Client: The target is a DUF2004 domain-containing protein from Bacillaceae.

Target sequence: MEEFVEWFVHMMKSKFGVEVQPERIGSESTELYHDEIDEALIPPNHLEKLPDPLLFQTLIYIDEEENEWIAGIVINEFSKEWLYIVWLKNGEAVSYSFLD

Starting antibody Fv: VH: QVQLVESGGGVVRPGRSLRLSCAASGFKLLFSSMNWVRQAPGKGLEWVAYIKGLDSDKYYRDSVKGRFTISRDDSKNTLYLQMNSLRTEDTAVYYCARNPSPEPFAKYQHPSIDVWGLGTTVTVSS VL: DIVMTQSPLSLSVTPGEPASISCRSSQSLLDHLGRNYLDWYLQKPGHSPQLLIYLASNRYSGVPDRFSGSGSGTEYTLKISRVEAEDVGVYYCMQTVDDPYTFGQGTKLEIK

Consultant: Every structure I describe, and every gain, loss or lack of change, is computed rather than measured.

Client: Numbering sequentially along each chain, what do heavy L30->S, S101->N, P104->V and K107->M do together?

Consultant: Computed binding goes down, so the starting design remains the parent. There, heavy L30 grazes target R24, heavy S101 hydrogen-bonds to target E28, heavy P104 rests on target T58 and I70, and heavy K107 engages target D35, E36 and I37. The candidate cannot be placed reliably, leaving the cause unclear.

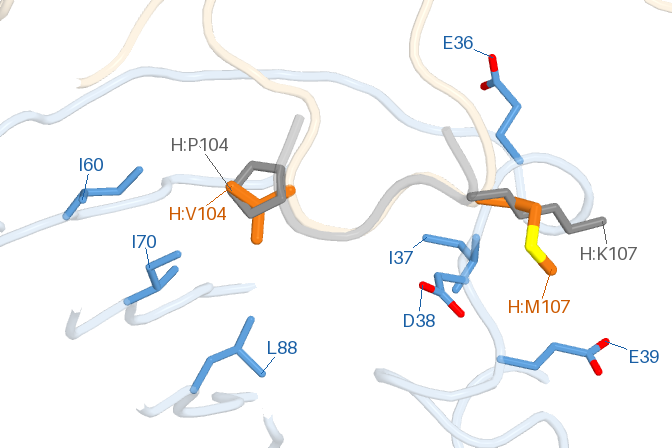
Heavy P104->V and K107->M near target E36, I37, D38 and I70, with old side chains gray, new ones orange and target residues blue. Only one of the repeated predictions is pictured each time, with dashes for its possible hydrogen bonds; the description keeps to bonds found in a majority of the models.

Client: What about light R35->F with N58->H?

Consultant: That gives a large predicted gain and becomes the parent. Neither old residue has a steady contact. Now light F35 in CDR-L1 touches target D35, while light H58 in CDR-L2 hydrogen-bonds to it and packs against target Y33 and E36. Light Y54 also engages those last two. Rings with hydrogen-bond donors seem to suit this aromatic, acidic patch, though neither mutation is isolated.

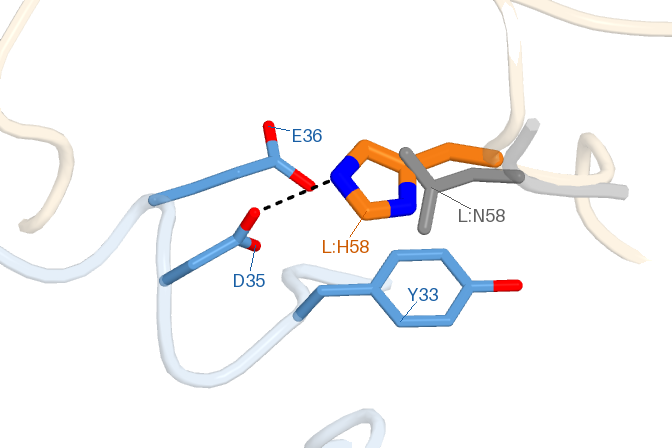
Light N58->H beside target Y33, D35 and E36, with the old binder overlaid on the new pose.

Client: And light F35->Y with H58->N?

Consultant: It scores below the parent. Both positions lose their contacts, and light Y54 releases target Y33 and E36, suggesting that these light-chain contacts depend on one another.

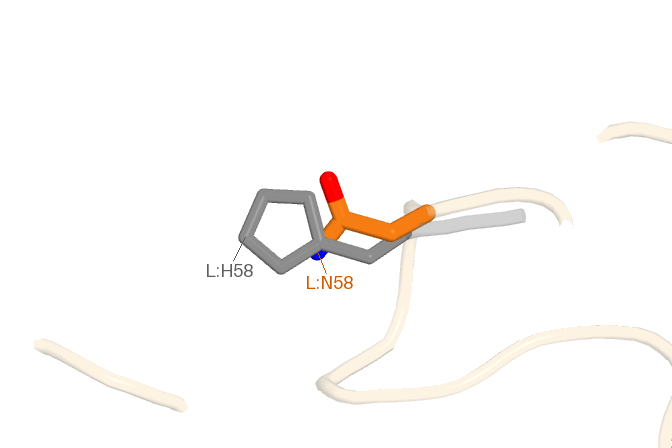
Light H58->N, with the old binder overlaid on the new pose and no target residue close enough to draw.

Client: How does heavy R98->K with light Y54->I fare?

Consultant: It is predicted to bind more weakly. Heavy R98 forms a salt bridge with target E28 that lysine fails to keep, despite its charge. At light framework position 54, isoleucine loses tyrosine's packing against target Y33 and E36 and cannot replace its hydrogen bond to E36. Either loss could matter.

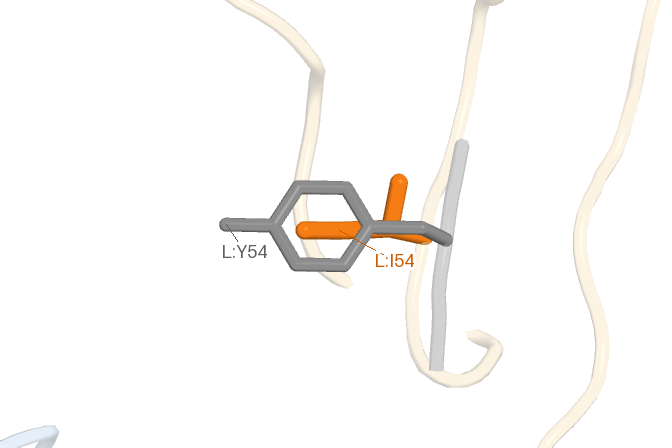
Light Y54->I, with the old binder overlaid on the new pose and no target residue close enough to draw.

Client: Heavy F105->M alone?

Consultant: That is predicted to be deleterious. Heavy F105, in CDR-H3, sits among target L41, I42, F56, I70, G72, V86 and L88. Methionine keeps the backbone hydrogen bond to target D38 but loses L41, I70 and G72. A flexible chain probably fills this hydrophobic pocket less well than a ring.

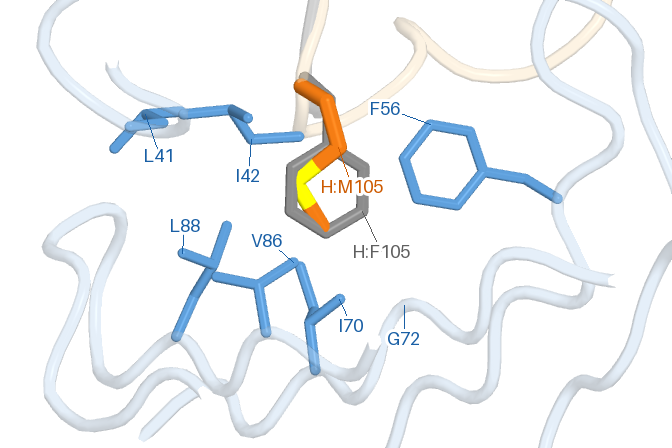
Heavy F105->M among target L41, I42, F56, I70, G72, V86 and L88.

Client: What of heavy F105->L with light S61->T?

Consultant: The pair brings a predicted loss. Leucine also keeps the backbone bond but misses target I70 and G72. Light T61 retains serine's hydrogen bond to target E31 and adds packing, so incomplete pocket filling is the likelier cause.

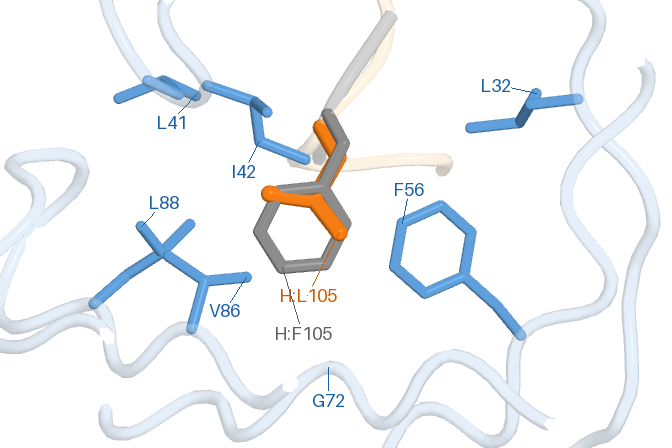
Heavy F105->L among target L41, I42, F56, G72, V86 and L88.

Client: Heavy P104->Y with light H58->N?

Consultant: Computed binding goes down sharply. Heavy Y104 adds target I60 to proline's contacts with T58 and I70. Light N58, however, only brushes target E36, and light Y54 again disengages. The lost contacts point toward the light chain, but this pair cannot separate the effects.

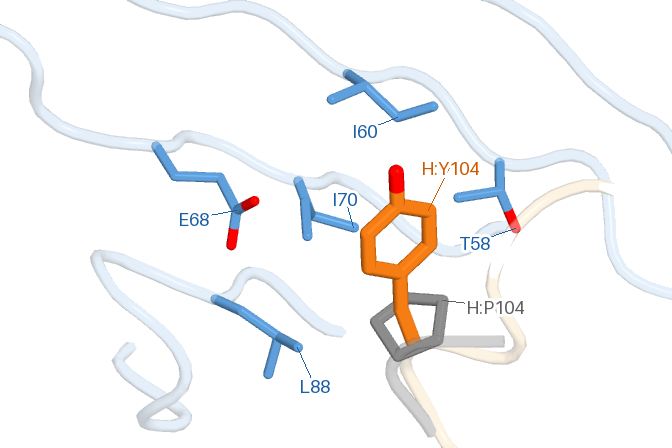
Heavy P104->Y near target T58, I60 and I70.

Client: And heavy S101->N with light H58->L?

Consultant: This candidate scores below the parent. Heavy N101 turns a glancing contact with target E28 into packing and a hydrogen bond. Light L58 loses histidine's hold on target Y33, D35 and E36, which plausibly outweighs that addition.

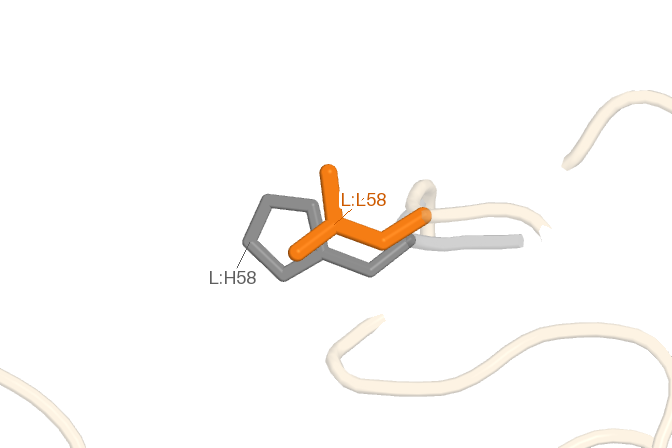
Light H58->L, with the old binder overlaid on the new pose and no target residue close enough to draw.

Client: What does heavy P104->D do?

Consultant: It causes a large predicted loss. Proline lies against target T58 and I70, whereas the aspartate candidate has no trustworthy pose. I infer that burying a charge on this largely nonpolar surface of an acidic target is costly.

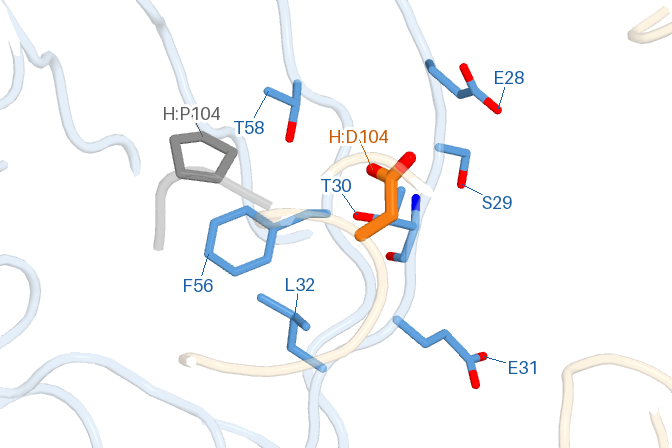
Heavy P104->D overlaid on the parent's pose, near target E28, L32, F56 and T58.

Client: And heavy P104->Y by itself?

Consultant: It is predicted to bind more tightly and becomes the parent. Tyrosine keeps target T58 and I70 and reaches I60, probably covering the strands better, although heavy F105 loses target L41. The earlier pairing therefore likely suffers from light H58->N.

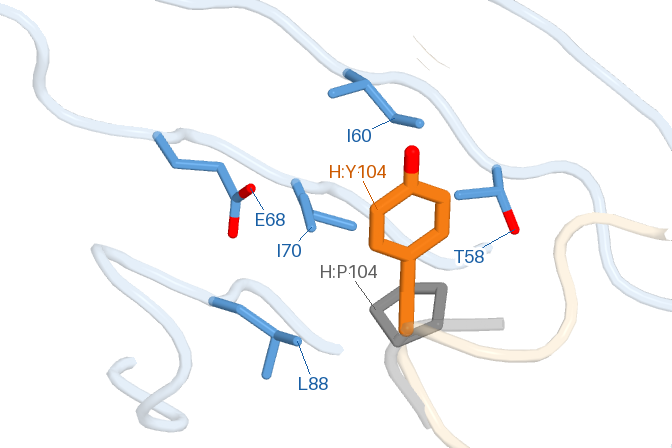
Heavy P104->Y near target T58, I60 and I70.

Client: How about heavy R98->Y and A106->L with light F35->T and R59->P?

Consultant: Together they score far below the parent. Heavy Y98 gives up the salt bridge to target E28, and light T35 loses target D35 and E36. Heavy L106 touches target E36 as well as L32, while light P59 preserves a backbone hydrogen bond to target Y33. The missing bridge is a plausible contributor.

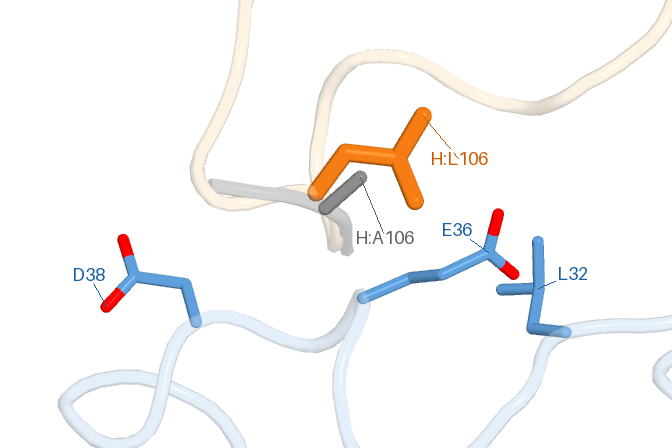
Heavy A106->L near target L32, E36 and D38.

Client: Heavy K28->L, P102->H and E103->D with light F35->P?

Consultant: Computed binding goes up, and all four carry forward. Heavy position 28, in CDR-H1, trades target E23, I25 and G26 for R24. Heavy D103 gains target L32, while heavy 102 has no stable contact before or after. Light P35 loses target D35 and E36, and heavy Y108 also releases E36. These contacts do not readily explain the gain.

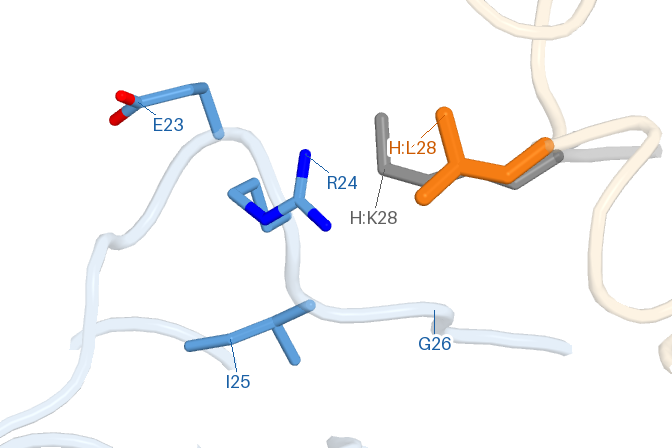
Heavy K28->L beside target E23, R24, I25 and G26.

Client: What happens with heavy K107->I?

Consultant: It is predicted to be neutral, so lysine stays. Isoleucine stops packing against target E36 and I37 but keeps D38 and the backbone hydrogen bond to E36. The main chain may matter more than the charge here.

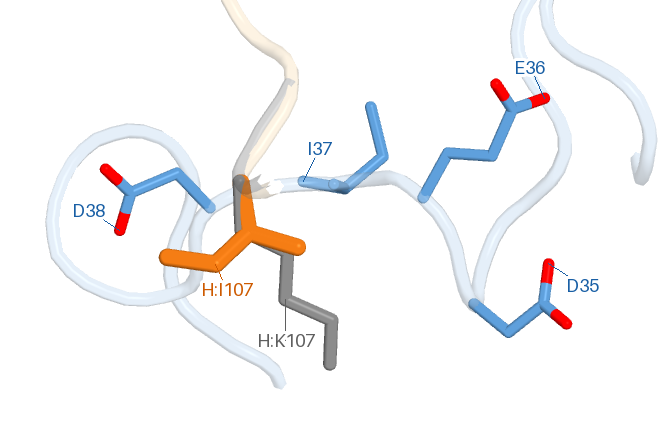
Heavy K107->I beside target D35, E36, I37 and D38.

Client: And heavy D103->P and A106->L with light H32->S and H58->K?

Consultant: The combination is predicted to be deleterious. Heavy P103 loses target L32, heavy L106 presses more closely on target L32 and E36, and light 32 remains unengaged. Light K58 keeps histidine's packing and forms a salt bridge with target D35, while light L55 loses target E36. The new bridge does not ensure a gain, but lysine's own effect is unresolved.

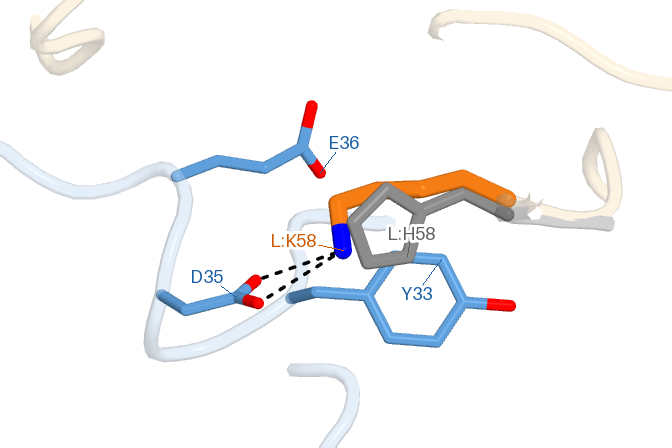
Light H58->K beside target Y33, D35 and E36.

Client: Light H58->A alone?

Consultant: Computed binding goes down. Alanine loses target Y33, D35 and E36, and light L55 slips off E36. This isolates a contribution from histidine, probably its combination of packing and hydrogen bonding.

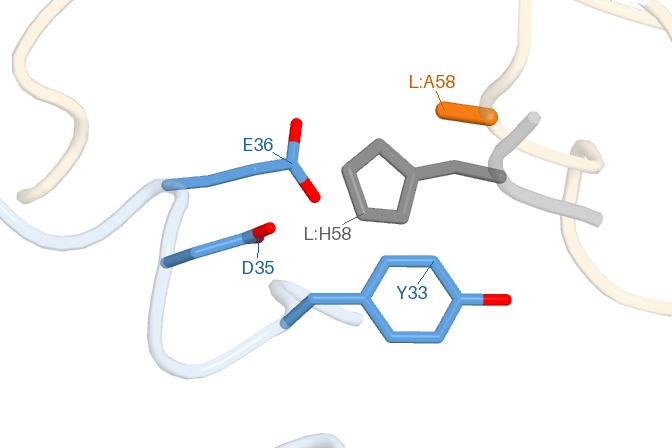
Light H58->A near target Y33, D35 and E36.

Client: Which design comes out best, and what does this target want?

Consultant: The best carries heavy K28->L, P102->H, E103->D and P104->Y with light R35->P and N58->H. It is predicted to bind far more tightly than the start.

Its sequence: VH: QVQLVESGGGVVRPGRSLRLSCAASGFLLLFSSMNWVRQAPGKGLEWVAYIKGLDSDKYYRDSVKGRFTISRDDSKNTLYLQMNSLRTEDTAVYYCARNPSHDYFAKYQHPSIDVWGLGTTVTVSS VL: DIVMTQSPLSLSVTPGEPASISCRSSQSLLDHLGPNYLDWYLQKPGHSPQLLIYLASHRYSGVPDRFSGSGSGTEYTLKISRVEAEDVGVYYCMQTVDDPYTFGQGTKLEIK

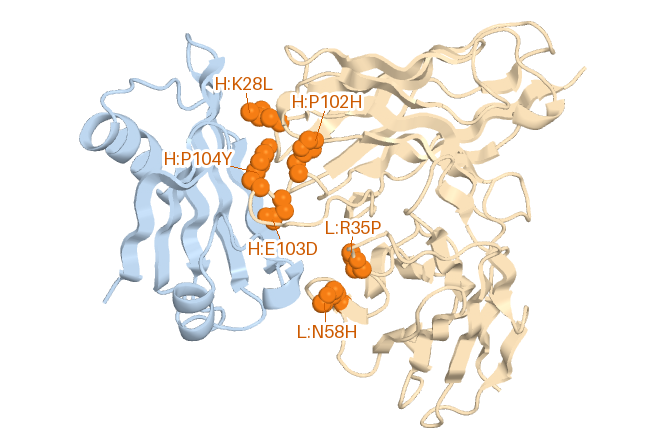
The final complex, with the target pale blue, the binder pale orange and side chains that differ from the start as orange spheres.

Consultant: The predictions favor aromatic rings on the target's hydrophobic surface: heavy F105 in the pocket around target F56, V86 and L88, and heavy Y104 over target I60 and I70. At target Y33, D35 and E36, they favor rings that also hydrogen-bond, light H58 and Y54. Heavy R98 appears worth keeping opposite target E28, though its evidence, like that for light Y54, comes from combined mutations.

Heavy 107 tolerates lysine or isoleucine with its backbone bond intact, and light 35 need not be aromatic. The predictions argue against aspartate at heavy 104, smaller nonaromatic side chains at heavy 105, and replacements at light 58 that let go of the acidic patch.